The starting design is a 77-residue helical minibinder against human oxytocin-neurophysin 1.

Target sequence: AAPDLDVRKCLPCGPGGKGRCFGPNICCAEELGCFVGTAEALRCQEENYLPSPCQSGQKACGSGGRCAVLGLCCSPDGCHADPACDAEATFSQR

Starting binder: SVERRARKMLEYYREEEGRESIREEVRRMIEAGVKSKEDALRWMKENGIVAIANFSEEQQQEYFNMVYEELEKYLNQ

In silico complex, binder last:
């Protein structure tokens, strides 16, 4: 099936700008994981004021979430461990 | 692995950028009226910090201990 298309990625965030926002308090960087509620994720609240919707992550998981980093599913309400986000998808990409 | 990544996040908090982030969190706590370790825990739960993803309970405690250590420096000065 074709992937979902043409939704912008959410704001960059986190150390070195290497993370992406997955919710208003959630910043996830592949190498480090997810920052939830800490200072590294504060920029992500700016998405509430941007006029267009955004979506980070390609694989849907949980209820309304996306796989943010290996093993974690994140939605605006938080992140949880989710086997649907295990390494299979990351590994198959290259 | 997930565990290796969580260890890298803890190591980030021991480096200068991560330590500055912890100092910023403590400053915010002090401005909000936090005066004790118990107040700090309550504040962090209210701001969602207790649920840092990928951390085991032991790793979350290690992060909280770094925060408490910085907080104590402020409160003892």
């Amino acid at each position: 099936a074709a992937p979902d298309l043409d939704v912008r990625k959410c704001l960059p965030c986190g150390p070195g700008g290497k993370g992406r926002c997955f919710g208003p308090n959630i910043c996830c960087a592949e190498e480090l994981g997810c920052f939830v509620g800490t200072a590294e994720a504060l920029r992500c609240q700016e998405e509430n004021y941007l006029p267009s919707p955004c979506q980070s992550g390609q694989k849907a998981c949980g209820s309304g979430g996306r796989c943010a980093v290996l093993g974690l599913c994140c939605s605006p309400d938080g992140c949880h461990a989710d086997p649907a986000c295990d390494a299979e998808a990351t590994f198959s990409q290259r | 692995s997930v565990e290796r990544r969580a260890r890298k996040m803890l190591e980030y908090y021991r480096e200068e950028e991560g330590r500055e982030s912890i100092r910023e969190e403590v400053r915010r706590m002090i401005e909000a009226g936090v005066k004790s370790k118990e107040d700090a825990l309550r504040w962090m739960k209210e701001n969602g910090i207790v649920a840092i993803a990928n951390f085991s309970e032991e790793q979350q405690q290690e992060y909280f201990n770094m925060v408490y250590e910085e907080l104590e420096k402020y409160l003892n000065q």

All structures and binding effects described here are predicted by computation, and none has been measured in a laboratory.

Binder helix 1 lies along the target strand from Leu32 to Phe35. Its Arg5 and Met9 cover that strand, Lys8 forms a salt bridge with target Glu31, and Tyr12 and Tyr13 rest on target Phe35 while hydrogen bonding to Glu40. Helix 2 reaches target Ala39, Glu40 and Leu42, and helix 3 meets target Gly37, Thr38 and Leu72. Each step swaps binder residues in the best design so far, called the reference, and is compared with it.

## Step 1: Glu25Asp/Ala51Ile/Asn54Gln

With Glu25Asp/Ala51Ile/Asn54Gln, predicted binding is improved, and this becomes the reference. The shorter Asp25 keeps the hydrogen bond to the backbone of target Ala39 and settles against Thr38, although its charge lies near target Glu40. Gln54 trades packing on target Leu72 for a hydrogen bond to the Leu32 backbone. Ile51 has no stable partner in this model. The gain cannot be assigned to any one swap.

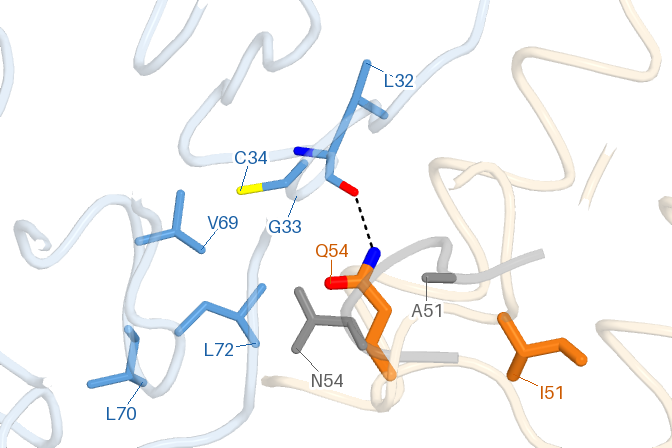
Asn54Gln and Ala51Ile, with old side chains in gray, new ones in orange, and target residues including Leu32, Cys34 and Leu72 in blue. Here and below, any dashes link polar atoms that lie close in one sampled model; the description keeps to bonds found in a majority of the models.

## Step 2: Gly48Phe/Ile52Phe

Computed binding goes up with Gly48Phe/Ile52Phe, and both swaps are kept. Gly48 only grazes target Val36, whereas the Phe48 ring covers target Gly37 and Thr38 in place of binder Ile49. Binder Val50 also gains target Val36 and Cys79, and Ile51 gains target Phe35. Position 52 makes no lasting target contact before or after. Helix 3 appears better seated, and either swap could contribute.

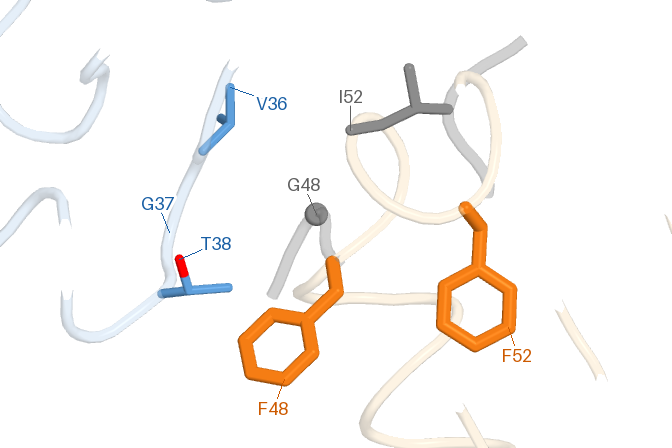
Gly48Phe and Ile52Phe with target Val36, Gly37 and Thr38, the old binder overlaid on the new pose.

## Step 3: Tyr12Arg

The predicted effect of Tyr12Arg is negative, so the tyrosine stays. Arginine turns the hydrogen bond with target Glu40 into a salt bridge and still touches Pro15, but both it and binder Tyr13 lose target Phe35. The charge pair apparently cannot replace a ring that packs while its hydroxyl serves the acid.

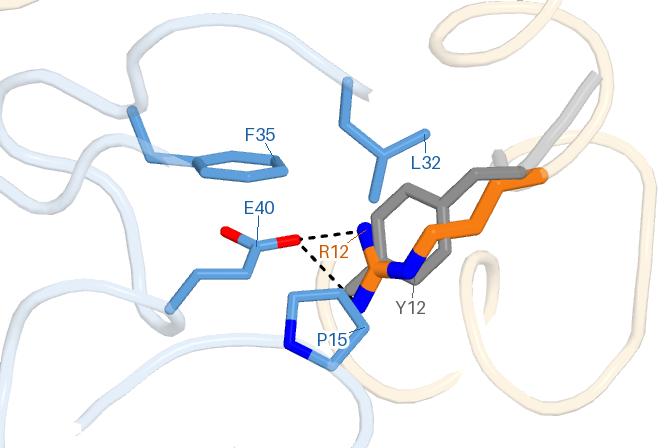
Tyr12Arg beside target Pro15, Leu32, Phe35 and Glu40.

## Step 4: Ile30Val

Ile30Val gives slightly higher predicted affinity and is carried forward. This helix 2 position has no persistent target contact with either side chain, so the contacts do not explain the small gain.

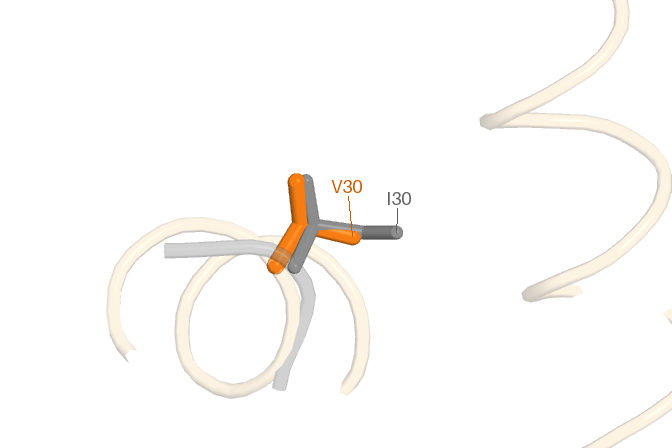
Ile30Val, with no target residue near enough to be drawn.

## Step 5: Lys8Leu/Arg28Ser/Gln54Phe

After Lys8Leu/Arg28Ser/Gln54Phe, the modelled interaction gets much weaker, and the reference stands. Leu8 cannot form the salt bridge to target Glu31. Ser28 loses the arginine's hold on target Leu42 and the Gly37 backbone. Gln54, which in the reference now hydrogen bonds to the backbone of target Cys34, gives way to a ring that only packs, against target Leu72 and Ala81. Each swap removes a polar link, and the losses may add up.

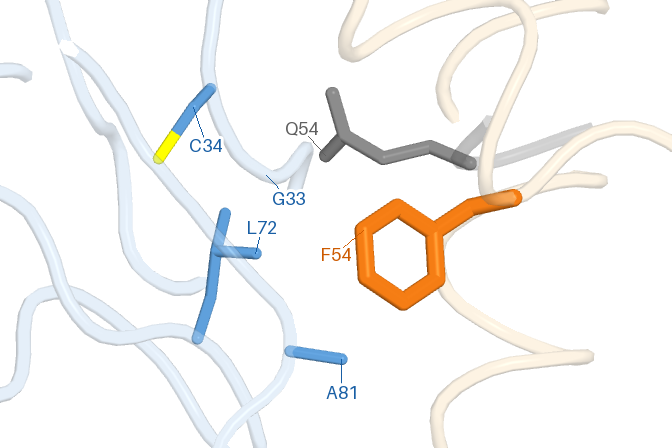
Gln54Phe with target Gly33, Cys34, Leu72 and Ala81.

## Step 6: Arg5Gln/Glu17Val/Phe48Met

Arg5Gln/Glu17Val/Phe48Met reduces predicted binding and is dropped. Gln5 retains target Val69 and the hydrogen bond to the Leu70 backbone, but lacks the arginine's reach across target Glu31 to Gly33. Val17 loses target Pro15, and Met48 touches target Thr38 without covering Gly37. Packing thins at every edited site, leaving their separate costs unknown.

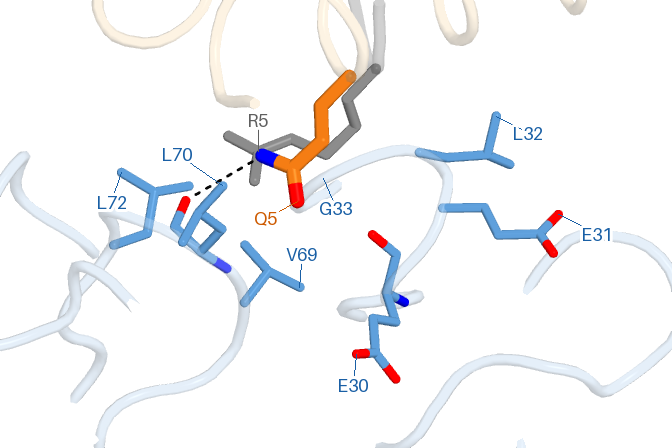
Arg5Gln with target Glu31, Leu32, Gly33, Val69 and Leu70.

## Step 7: Ile51Ala

Ile51Ala restores the starting residue, and computed binding goes down. In the reference, Ile51 sits against target Phe35 and Thr38, while alanine merely brushes Val36. Binder Arg28 and Phe48 also lose target Gly37. The branched side chain probably both fills space and steadies its surroundings, and it is retained.

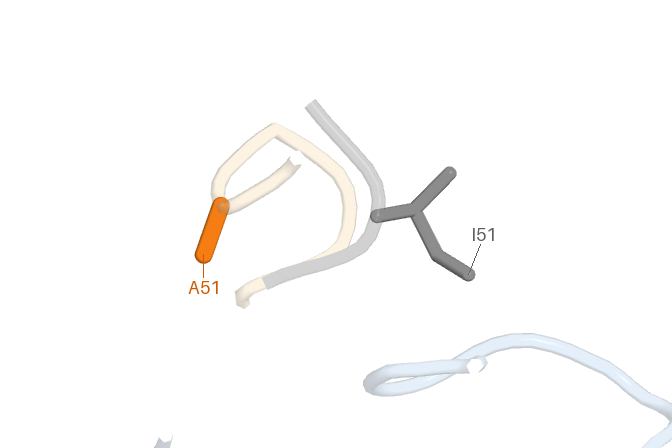
Ile51Ala, with the old binder overlaid on the new pose and no target residue close enough to show.

## Step 8: Arg5Trp/Glu17Tyr/Asn47Trp

Predicted affinity is far lower with Arg5Trp/Glu17Tyr/Asn47Trp, and none is kept. Trp5 preserves the arginine's contacts and extends to target Glu30 and Leu72, Tyr17 adds a hydrogen bond to the backbone of target Gly16, and position 47 stays marginal. Elsewhere, binder Val2, Lys8 and Met9 lose target Leu70, Glu31 and Leu32, respectively. The bulky rings may unseat helix 1, so added local contact need not mean a better overall fit.

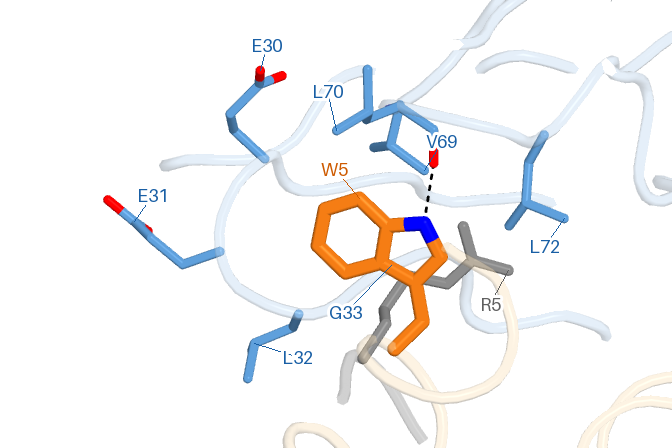
Arg5Trp with target Glu30 to Gly33, Val69, Leu70 and Leu72, the old binder overlaid on the new pose.

## Step 9: Arg5Asn

Arg5Asn has a negative predicted effect and is set aside. Asparagine touches target Glu31 and hydrogen bonds to the Glu30 backbone, but gives up Leu32, Gly33, Val69 and the bond to Leu70. It seems too short to span the two target segments that arginine joins. Further along the helix, binder Tyr13 loses target Glu40.

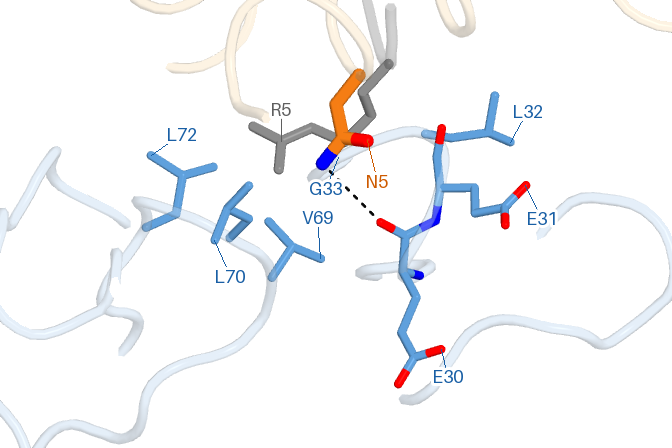
Arg5Asn with target Glu30, Glu31, Leu32, Val69 and Leu70.

## Step 10: Ile51Pro/Gln54Asn

The modelled interaction gets weaker with Ile51Pro/Gln54Asn, leaving the reference in place. Pro51 gives up target Phe35 and Thr38, and proline may also disturb helix 3. Asn54, a methylene shorter than glutamine, loses the hydrogen bond to the backbone of target Cys34 and only skims Leu72. Either swap could account for the decline.

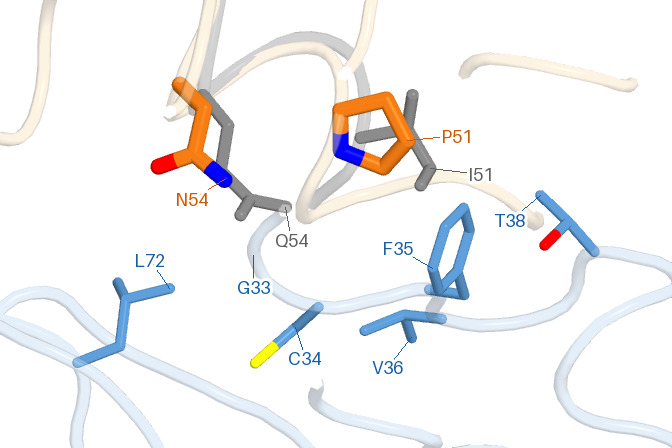
Gln54Asn and Ile51Pro with target Gly33 to Val36, Thr38 and Leu72.

## Step 11: Arg5Ile

With Arg5Ile, predicted binding is reduced, and arginine remains. Isoleucine finds hydrophobic partners in target Leu32 and Leu70, but its side chain cannot hydrogen bond to the Leu70 backbone. Binder Arg4 takes over from Lys8 in the salt bridge to target Glu31, while Ile51 loses target Phe35 and Thr38. A compact nonpolar residue appears insufficient here.

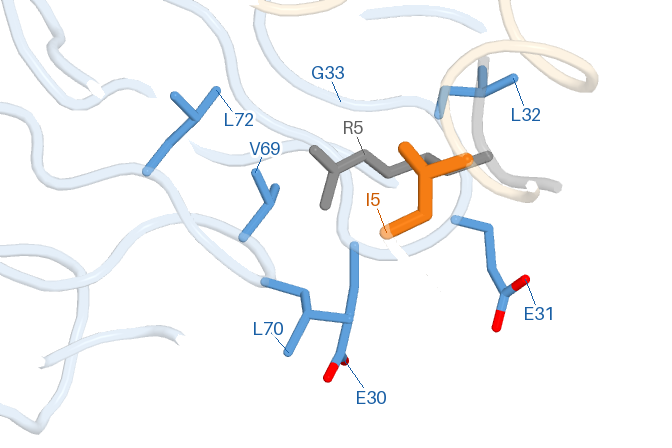
Arg5Ile beside target Glu31, Leu32, Val69 and Leu70.

## Step 12: Ser21Ala/Val30Ile/Ile51Ala

Computed binding goes down sharply with Ser21Ala/Val30Ile/Ile51Ala, and the set is discarded. Ala21 lacks the hydroxyl that bonds to target Glu40, Ala51 touches target Val36 instead of Phe35 and Thr38, and position 30 remains out of contact. Steps 4 and 7 already argue against the latter two swaps. The larger drop here suggests that Ser21 matters too, though it is not tested alone.

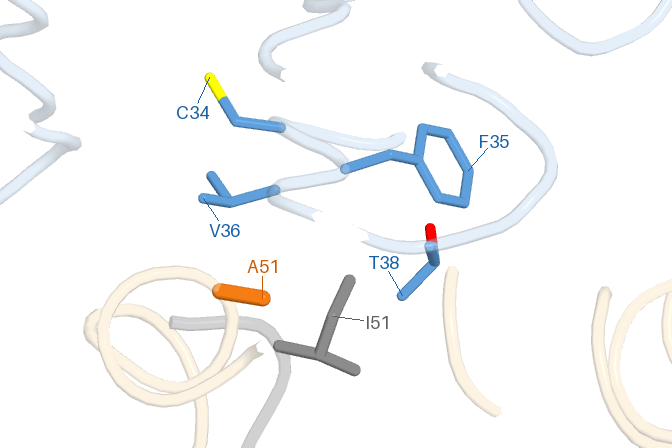
Ile51Ala with target Cys34, Phe35, Val36 and Thr38.

## Step 13: Tyr63His

Tyr63His makes predicted affinity much lower and is not adopted. Tyr63, on helix 4, has only a glancing contact with target Thr38, and histidine has no stable one. That difference hardly explains so large an effect. Binder Tyr13 also loses its packing and hydrogen bond with target Glu40, so Tyr63 may support the binding face from within the fold.

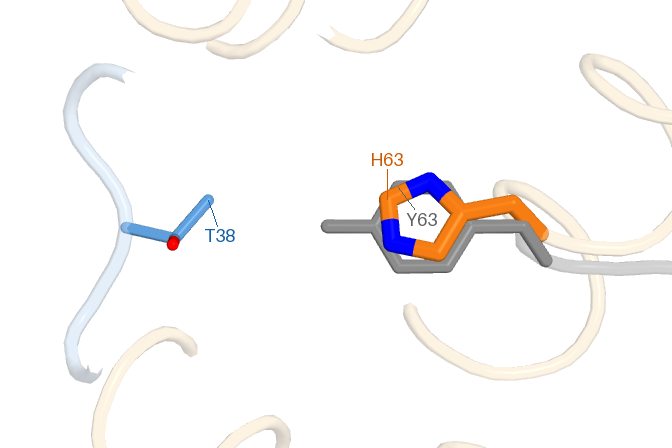
Tyr63His near target Thr38.

## Step 14: Ile51Asn

Ile51Asn weakens the modelled interaction, so isoleucine stays. Asparagine is similar in size but polar, and only skims the target surface around Phe35 and Thr38. Helix 1 contacts suffer too, including that of Met9 with target Leu32. Together with step 7, this suggests that position 51 needs both bulk and nonpolar character.

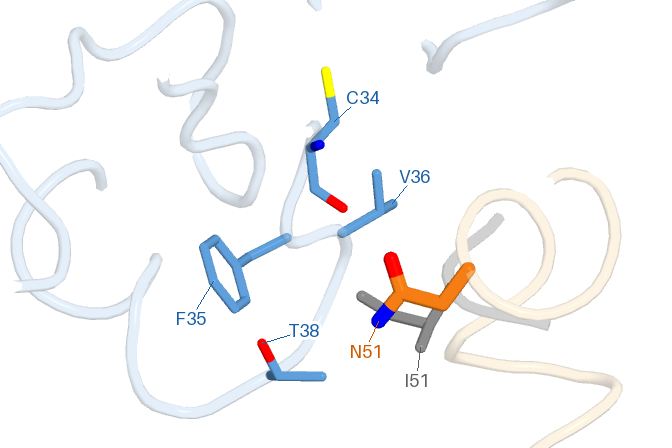
Ile51Asn with target Cys34, Phe35, Val36 and Thr38.

## Step 15: Ser21Asp/Phe48Gly

For Ser21Asp/Phe48Gly the predicted effect is negative, and the reference holds. Asp21 puts a negative charge beside target Glu40, where serine donates a hydrogen bond. Gly48 removes the ring from target Gly37 and Thr38, although binder Ile49 regains Gly37. Repulsion and lost packing are both plausible causes.

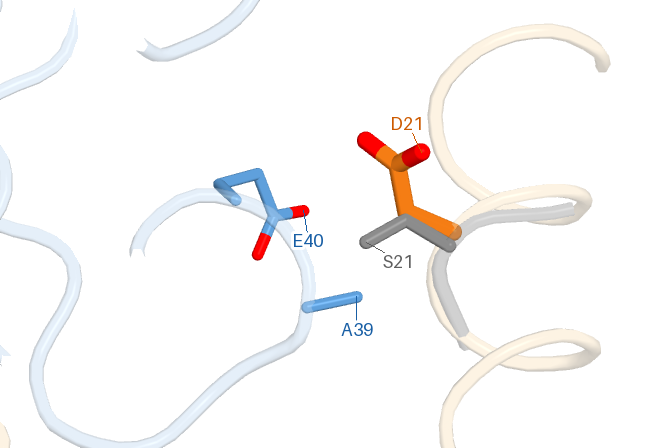
Ser21Asp beside target Ala39 and Glu40.

## Step 16: Arg28Asn/Phe48Asn/Tyr63Leu

Predicted binding is greatly reduced by Arg28Asn/Phe48Asn/Tyr63Leu, which is dropped. Asn28 no longer reaches target Gly37 or Leu42. Asn48 exchanges the ring's packing for a hydrogen bond to the backbone of target Asp77, and Leu63 loses the faint contact with target Thr38. Given step 13, removing Tyr63 could explain much of the drop, but the effects cannot be separated.

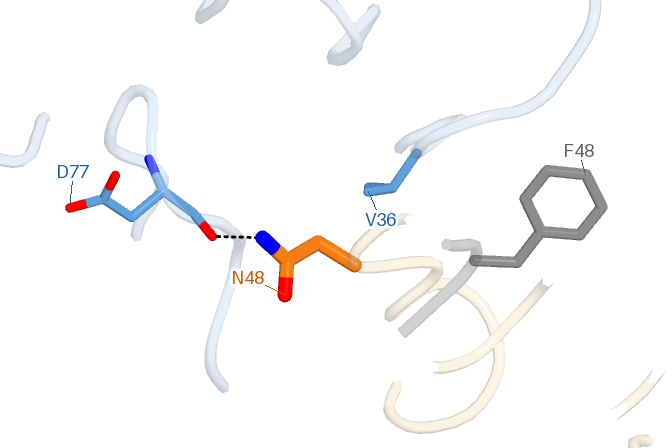
Phe48Asn with target Val36 and Asp77, the old binder overlaid on the new pose.

## Step 17: Tyr13Phe/Gln54Asn

With Tyr13Phe/Gln54Asn, computed binding goes down steeply, and neither swap is kept. Phe13 still lies against target Phe35 and Glu40 but has no hydroxyl to bond with the acid. Asn54 loses target Leu72 and the Cys34 backbone bond, and binder Lys8 loses its salt bridge. Both swaps are chemically conservative, yet each removes a hydrogen bond, which may explain their joint cost.

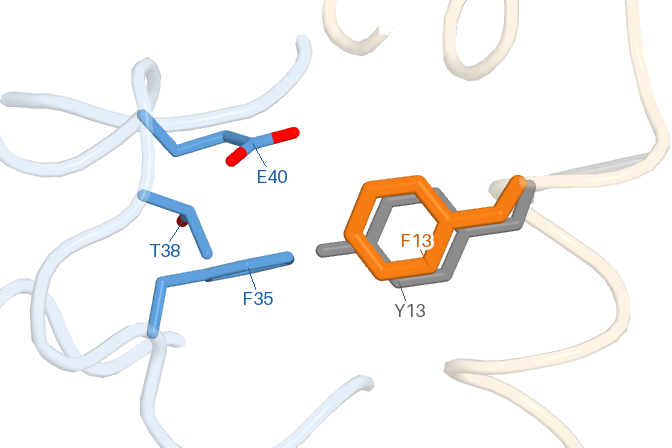
Tyr13Phe with target Phe35, Thr38 and Glu40.

## The resulting design

The best design overall is the reference from step 4, carrying Glu25Asp/Ile30Val/Gly48Phe/Ala51Ile/Ile52Phe/Asn54Gln. Its predicted binding is greatly improved over the start, and its interface is modelled with confidence.

Final binder: SVERRARKMLEYYREEEGRESIREDVRRMVEAGVKSKEDALRWMKENFIVIFAQFSEEQQQEYFNMVYEELEKYLNQ

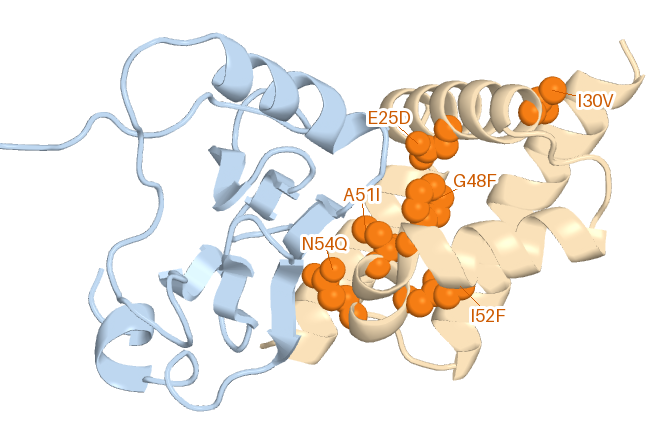
The final complex, with the target in pale blue, the binder in pale orange, and side chains that differ from the start as orange spheres.

The predictions favor a binder that covers the target from Leu32 to Thr38 with nonpolar surface while offering hydrogen bonds to Glu40 and the exposed backbone. Single swaps give the clearest guidance: a long arginine at binder position 5 to reach target Leu70, tyrosine at 12 to serve target Phe35 and Glu40, and a bulky hydrophobic isoleucine at 51 against target Phe35 and Thr38. Binder Tyr63 is also favored despite its minimal contact.

Combined swaps lend less certain support to hydroxyls at binder positions 13 and 21 facing target Glu40, lysine at 8 opposite target Glu31, arginine at 28 and an aromatic ring at 48 near target Gly37, and glutamine at 54 to reach the target's strand backbone. The models argue against shortening these polar side chains, making position 51 small or polar, and trading the ring at 12 for a charge. More tentatively, they disfavor an acid at 21 and the large aromatic residues introduced together at 5, 17 and 47.